User: The target is a RES family NAD+ phosphorylase from Gammaproteobacteria: MRLYRIARAKYAIDLSGEGSRLYGGRWTPPGYPAIYTSEHPALAAWENAVHFGLEEPVAPLDFRLIELVVPIDAAASVLDIPSIPHNPVSVGRDWLETRANDILLMRVPSVVIPLSWNIILNPRHPDAKQITVRDHGAFVFDVRLPFTKDPSP

The starting design is a 73-residue minibinder: HKKLSKKELKKEFEKEFKELKEEFDELENDPDFSFKDMKKFFKALQKVNEEFGPYQREELEEFSKEVLDRLAQ

The predicted pose of the binder on its target:
Amino acid sequence: MRLYRIARAKYAIDLSGEGSRLYGGRWTPPGYPAIYTSEHPALAAWENAVHFGLEEPVAPLDFRLIELVVPIDAAASVLDIPSIPHNPVSVGRDWLETRANDILLMRVPSVVIPLSWNIILNPRHPDAKQITVRDHGAFVFDVRLPFTKDPSP
Amino acid sequence: HKKLSKKELKKEFEKEFKELKEEFDELENDPDFSFKDMKKFFKALQKVNEEFGPYQREELEEFSKEVLDRLAQ
């Protein structure tokens, strides 16, 4: 299973989930580390574009496209959430409080791109150490396209 | 709130889905399309999903994946 996230270069290979532990996220409460990823690199780009409000000029470009490779056996530990619930944070709280050692991944709908999926990873799950990180290099938000085209060879 | 027959719903979906596909084709071929244009397209996709998703889920999911694949090119 391949997962994608866009992160500041300083934190590109950091799988601690510290930001989510401190501040929470849409699907997880403060106090629990979590790593938010997308099942597609274009979705990761649009999630970040919406989050950072890239309709306006932004600070220097230090973002990286990060791929997480989850081994097949570890990827079997997934909780699928088929639709956006009334209170998404309660779903993630229940997962991380009661099923943290059972479920590595929670697969959730994107609120940005309909019918597309994000994956939230529990870095404290025993199998999280099997995940490998690949840094695909600098990521540039394109105001005309959500994903930077690679230069042609 | 008028209920449409299954046949009427499918006919309406095919019309709306065709228009949605044409909208994306137009955006993809426009060298000057913007972040705002894509947000408008995603809102249109969401409207179709809200109206027809219970009935045409597989086709809409396949299209959303196709959109993502084409955006990544």

How does it sit?

Expert: All structures and binding outcomes here are computed, not measured. The binder lies mainly on its second helix. Its Phe35, Met38 and Phe42 gather around target Trp46, while its Leu45, Gln46, Asn49, Leu60, Glu61 and Ser64 line the target's Pro114–Leu115 loop. Farther along, binder Leu68 and Asp69 meet target His40.

User: What does Arg57→Ile do to the binder?

Expert: This mutant ranks lower than the start. Neither side chain holds a steady contact with the target, so local contacts don't explain the drop, though the binder docks differently.

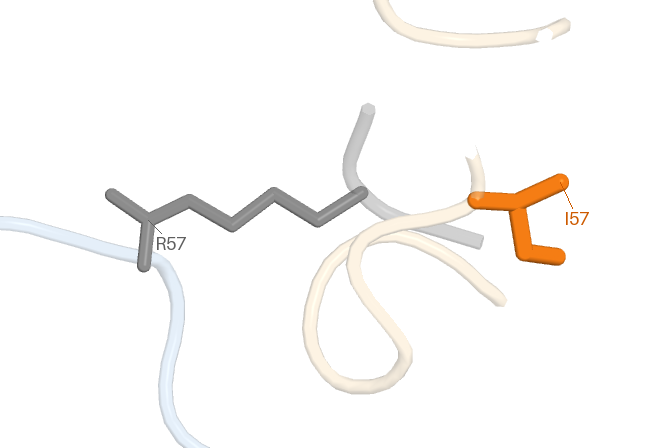
Arg57→Ile, with the old binder overlaid on the new pose, the old side chain gray and the new orange; target residues, blue elsewhere, are too distant to draw. These views use one predicted model apiece and draw its polar contacts as dashes; the text goes by what most predictions agree on, which may be fewer bonds.

User: And Phe35→Val, Met38→Glu, Lys39→Thr and Phe42→Met?

Expert: They are predicted to weaken binding greatly, and no reliable pose emerges. All three nonpolar residues around target Trp46 change, and binder Lys39's salt bridge to target Glu55 is removed. Less hydrophobic cover and a new charge beside the indole probably both hurt.

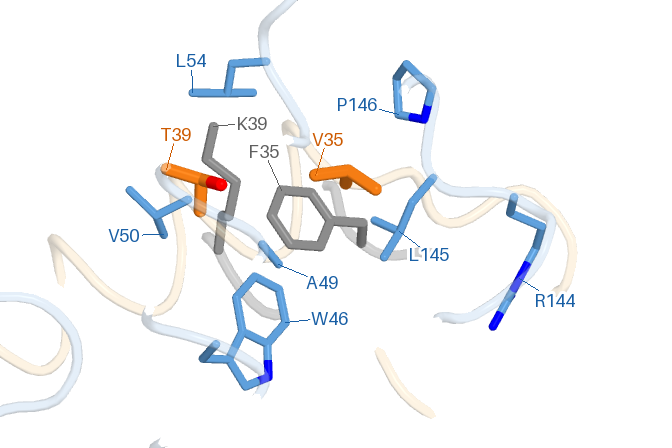
Phe35→Val and Lys39→Thr near target Trp46, Ala49 and Val50.

User: What about Glu61→Asp with Ser64→Phe?

Expert: The calculation strongly disfavors the pair and cannot place the binder confidently. Both original residues touch target Leu115, and the serine hydrogen-bonds to the backbone of target Pro114 and Leu115. Phenylalanine lacks that hydroxyl and may crowd the loop.

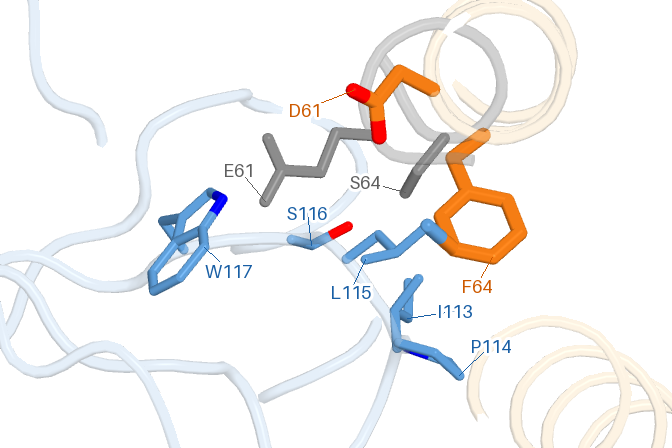
Ser64→Phe and Glu61→Asp beside target Pro114 and Leu115.

User: Lys39→Gly with Asn49→Tyr?

Expert: This mutant is expected to be a weaker binder, and its pose is uncertain. Glycine cannot pair with target Glu55 and may loosen the helix, while tyrosine may be too large where asparagine meets target Leu115.

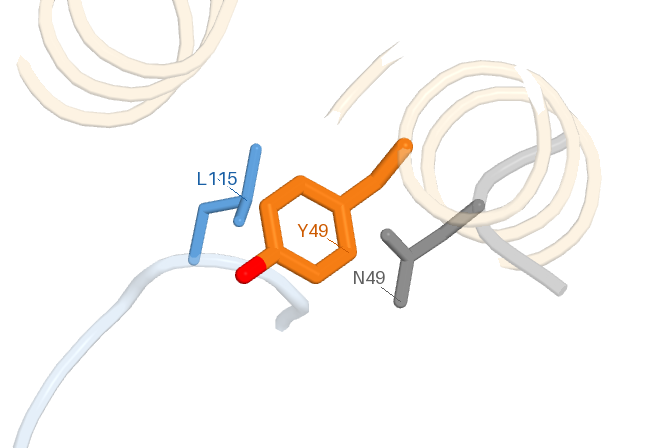
Asn49→Tyr beside target Leu115.

User: Ser34→Thr?

Expert: It ranks about the same, so the start remains the working design. This loop serine only grazes target Arg144, and threonine makes no lasting contact.

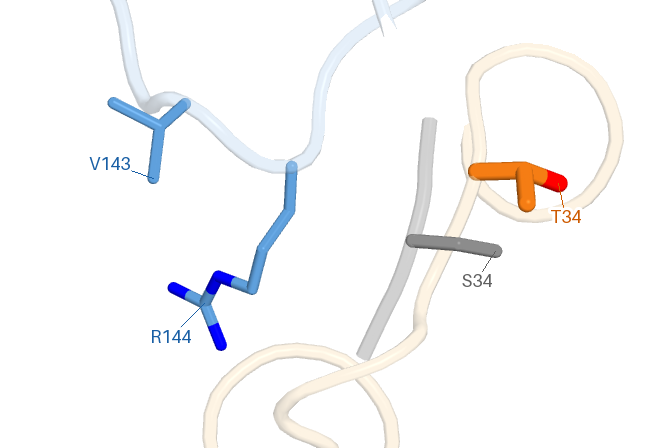
Ser34→Thr near target Val143 and Arg144.

User: How about Arg57→Glu, Ser64→Val, Leu68→Val and Leu71→Met?

Expert: The set is predicted to destabilize the complex, leaving the pose unresolved. Valine cannot reproduce serine's hydrogen bonds to the target loop, and it has less reach than binder Leu68, which nestles against target His40, Ala42, Leu43 and Ile113. Either could matter; the other two positions start with little or no contact.

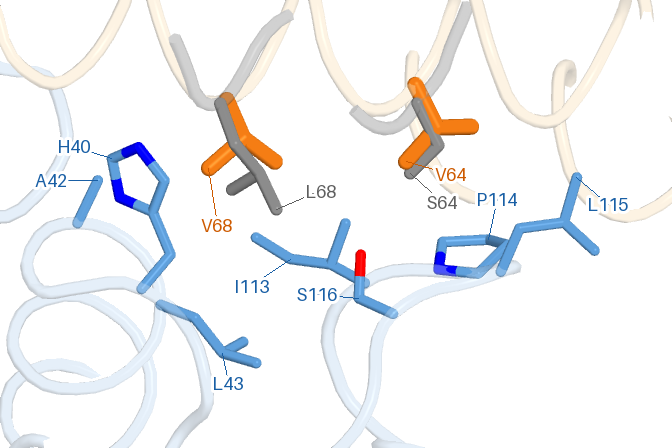
Leu68→Val and Ser64→Val with target His40, Leu43, Pro114 and Leu115.

User: Phe35→Met with Lys39→Phe?

Expert: The pair is predicted to strengthen binding and becomes the working design. Binder Met35 keeps target Trp46 and Ala49, gives up Val50, and reaches Leu54, Leu145 and Pro146. Binder Phe39 trades the salt bridge for contact with target Trp46 and Val50. Together they appear to cover this nonpolar patch more fully.

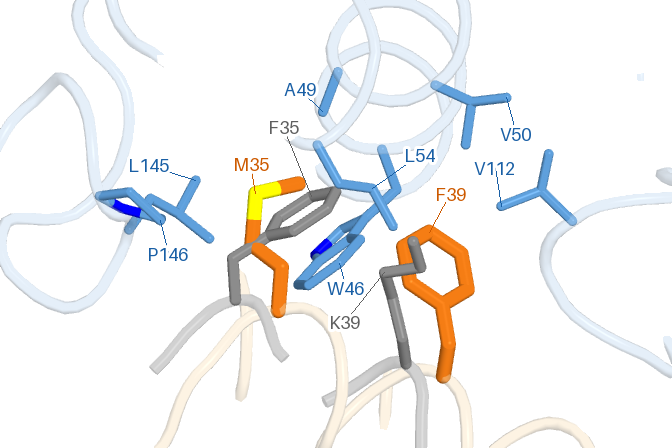
Phe35→Met and Lys39→Phe with target Trp46, Val50 and Leu54.

User: From there, Leu45→Arg?

Expert: It ranks far lower, with no dependable pose. The leucine rests on target Pro114, whose nonpolar ring probably offers a charged arginine nothing in return for shedding water.

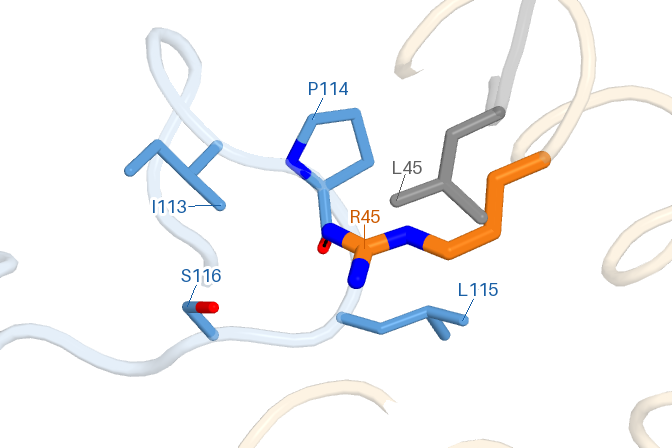
Leu45→Arg beside target Pro114.

User: Phe33→Ala, Met35→Leu, Ala44→Ser and Gln46→Asn?

Expert: This mutant is disfavored by the calculation. Alanine loses most of phenylalanine's contact with target Arg144, and branched leucine misses target Ala49 and Pro146, which flexible methionine reaches. Binder Asn46 still meets target Pro114, and position 44 stays off the interface. Thinner packing is a plausible cause.

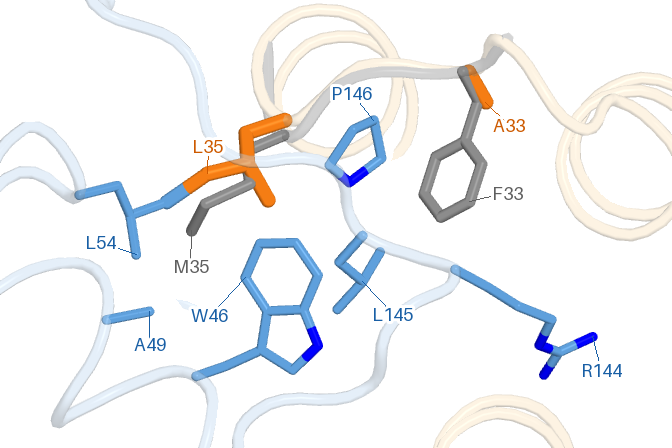
Met35→Leu and Phe33→Ala near target Trp46, Leu54 and Arg144.

User: What does Ser34→Thr do in this background?

Expert: Predicted binding is essentially unchanged, and the edit is dropped. Neither residue engages the target steadily.

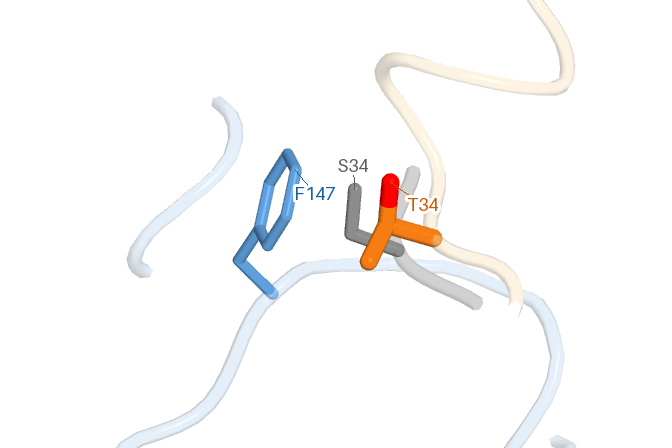
Ser34→Thr with target Phe147.

User: Gln46→Asn with Glu61→Lys?

Expert: The mutant is expected to be a weaker binder. Asparagine keeps target Pro114, and lysine leans on target Trp117 where glutamate only brushed Leu115. Binder Ser64 swaps its hydrogen bond to the target's Leu115 backbone for one to Ser116, which may mean a poorer fit along the loop.

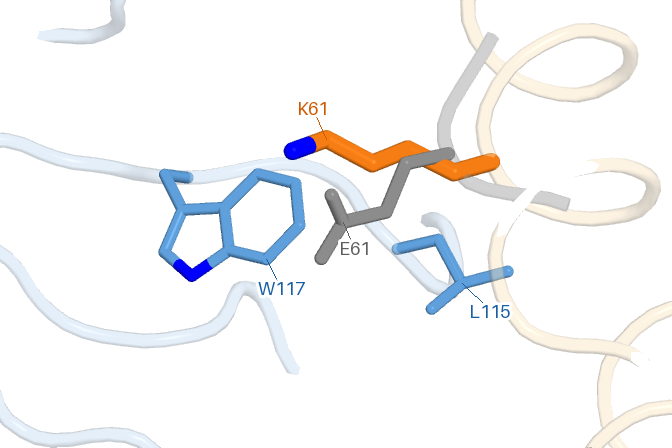
Glu61→Lys with target Leu115 and Trp117.

User: And Gln46→Asn and Glu61→Lys alongside Phe33→Ala and Ala72→Ser?

Expert: That also ranks below the working design. Binder Lys61 and Leu60 settle against target Leu115, but Ala33 loses target Arg144. Contacts at binder positions 46 and 72 are unchanged, and no single edit can be blamed.

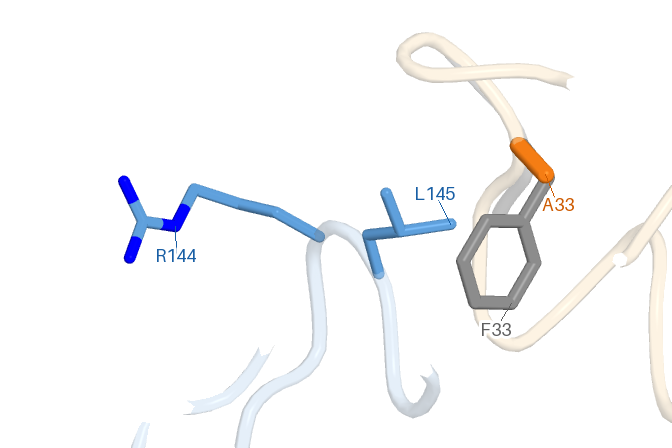
Phe33→Ala near target Arg144 and Leu145.

User: Leu45→Phe?

Expert: It is predicted to stabilize the complex and joins the working design. Like leucine, phenylalanine sits on target Pro114, but an aromatic face probably suits the proline ring better. Nearby, binder Phe42 shifts from target Pro114 to Val112, and binder Phe33 gains target Val143.

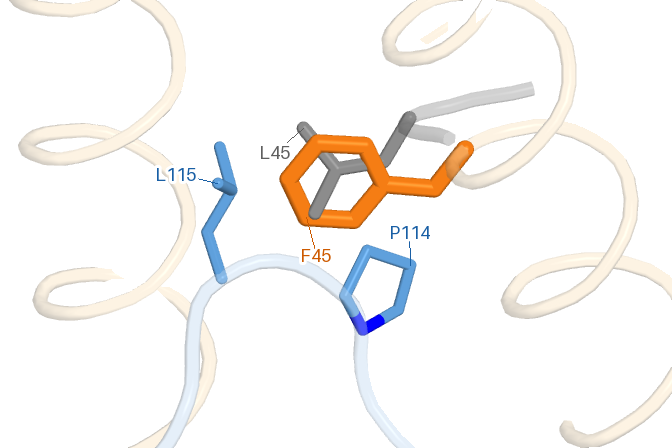
Leu45→Phe beside target Pro114 and Leu115.

User: Phe39→Tyr?

Expert: It ranks about level, so phenylalanine stays. Tyrosine keeps target Trp46 and Val50 and adds a hydrogen bond to the backbone of target Leu54. That bond may merely repay the cost of taking the hydroxyl out of water.

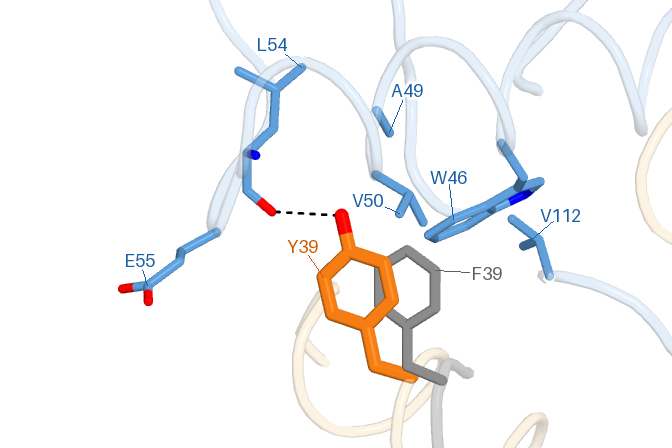
Phe39→Tyr with target Trp46, Val50 and Leu54.

User: Phe33→Leu, Met35→Arg, Arg57→Asn and Leu60→Phe?

Expert: These are predicted to weaken binding sharply, and the binder has no trustworthy placement. Binder positions 57 and 60 only skim the target beforehand, whereas Phe33 lies against target Val143 and Arg144. Replacing the methionine among target Trp46, Ala49 and Leu54 with a charged residue is the likeliest problem, though it is not isolated.

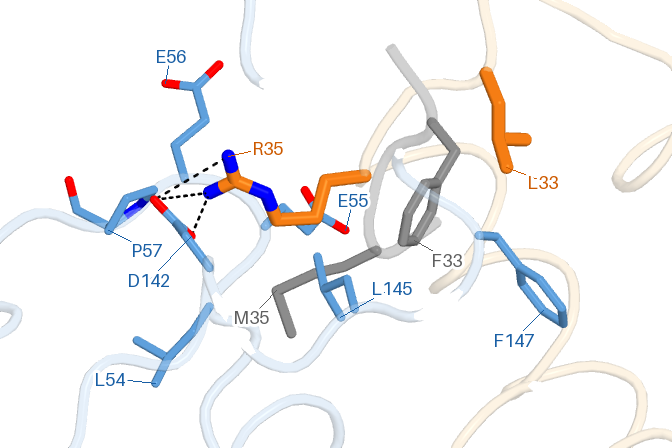
Met35→Arg and Phe33→Leu near target Leu54, Glu55 and Leu145.

User: Phe42→Tyr with Leu60→Glu?

Expert: This mutant ranks far lower and lacks a convincing pose. Binder Phe42 fits among target Trp46, Val112 and Ile113, where an added hydroxyl might be buried without a partner. Glutamate also brings charge near target Leu115, which the leucine touches lightly.

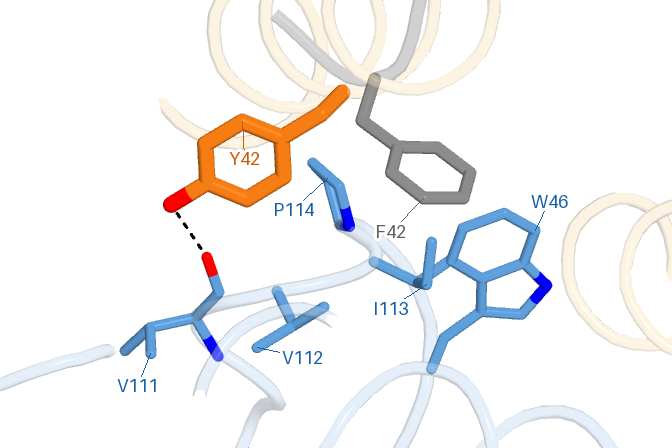
Phe42→Tyr among target Trp46, Val112 and Ile113.

User: Glu28→Met, Phe33→Ala, Gln46→Asn and Pro54→Glu?

Expert: The calculation favors this mutant, and all four edits are kept. Binder Asn46 retains target Pro114 and adds a hydrogen bond to the target's Val112 backbone. Binder Met28 newly brushes target Leu145, Ala33 loosens contact with target Val143 and Arg144, and position 54 remains out of contact. Phe33→Ala and Gln46→Asn also occur in lower-ranked mutants, so the gain may depend on the other edits or on Phe45.

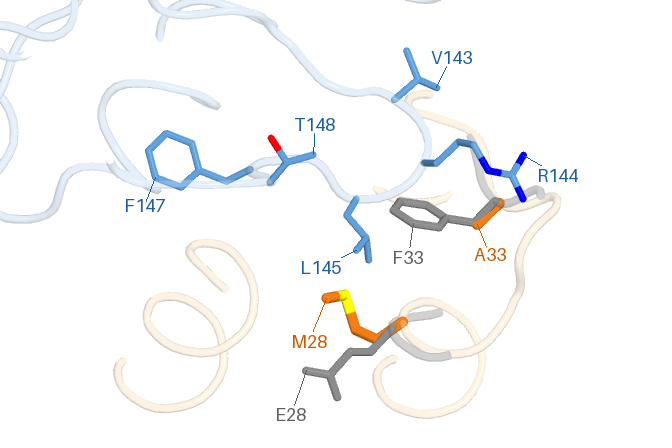
Phe33→Ala and Glu28→Met near target Val143, Arg144 and Leu145.

User: Which design is best overall?

Expert: That one, which ranks far above the start and has a confidently predicted interface. It carries Glu28→Met, Phe33→Ala, Phe35→Met, Lys39→Phe, Leu45→Phe, Gln46→Asn and Pro54→Glu: HKKLSKKELKKEFEKEFKELKEEFDELMNDPDASMKDMFKFFKAFNKVNEEFGEYQREELEEFSKEVLDRLAQ

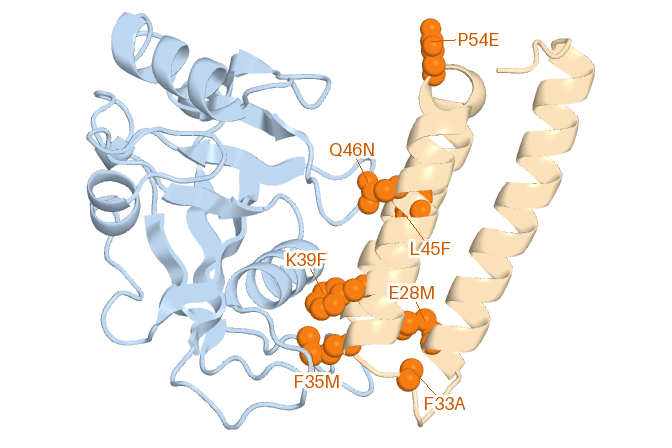
The final complex, with the target pale blue, the binder pale orange and side chains that differ from the start as orange spheres.

User: What does this target want from a binder?

Expert: The predictions favor nonpolar cover for target Trp46 from binder Met35, Met38, Phe39 and Phe42, with tyrosine tolerated at 39. Along the target's Val112–Leu115 loop, they favor an aromatic ring at binder position 45 and small polar residues, Asn46 and Ser64, that hydrogen-bond to the loop's backbone. At target His40, the best design retains packing from binder Leu68 and a hydrogen bond from Asp69.

They disfavor arginine at binder position 45. Less certainly, because those edits come in groups, they also disfavor charge at 35 or 38, replacing Phe42, losing the hydroxyl at 64 and shortening Leu68.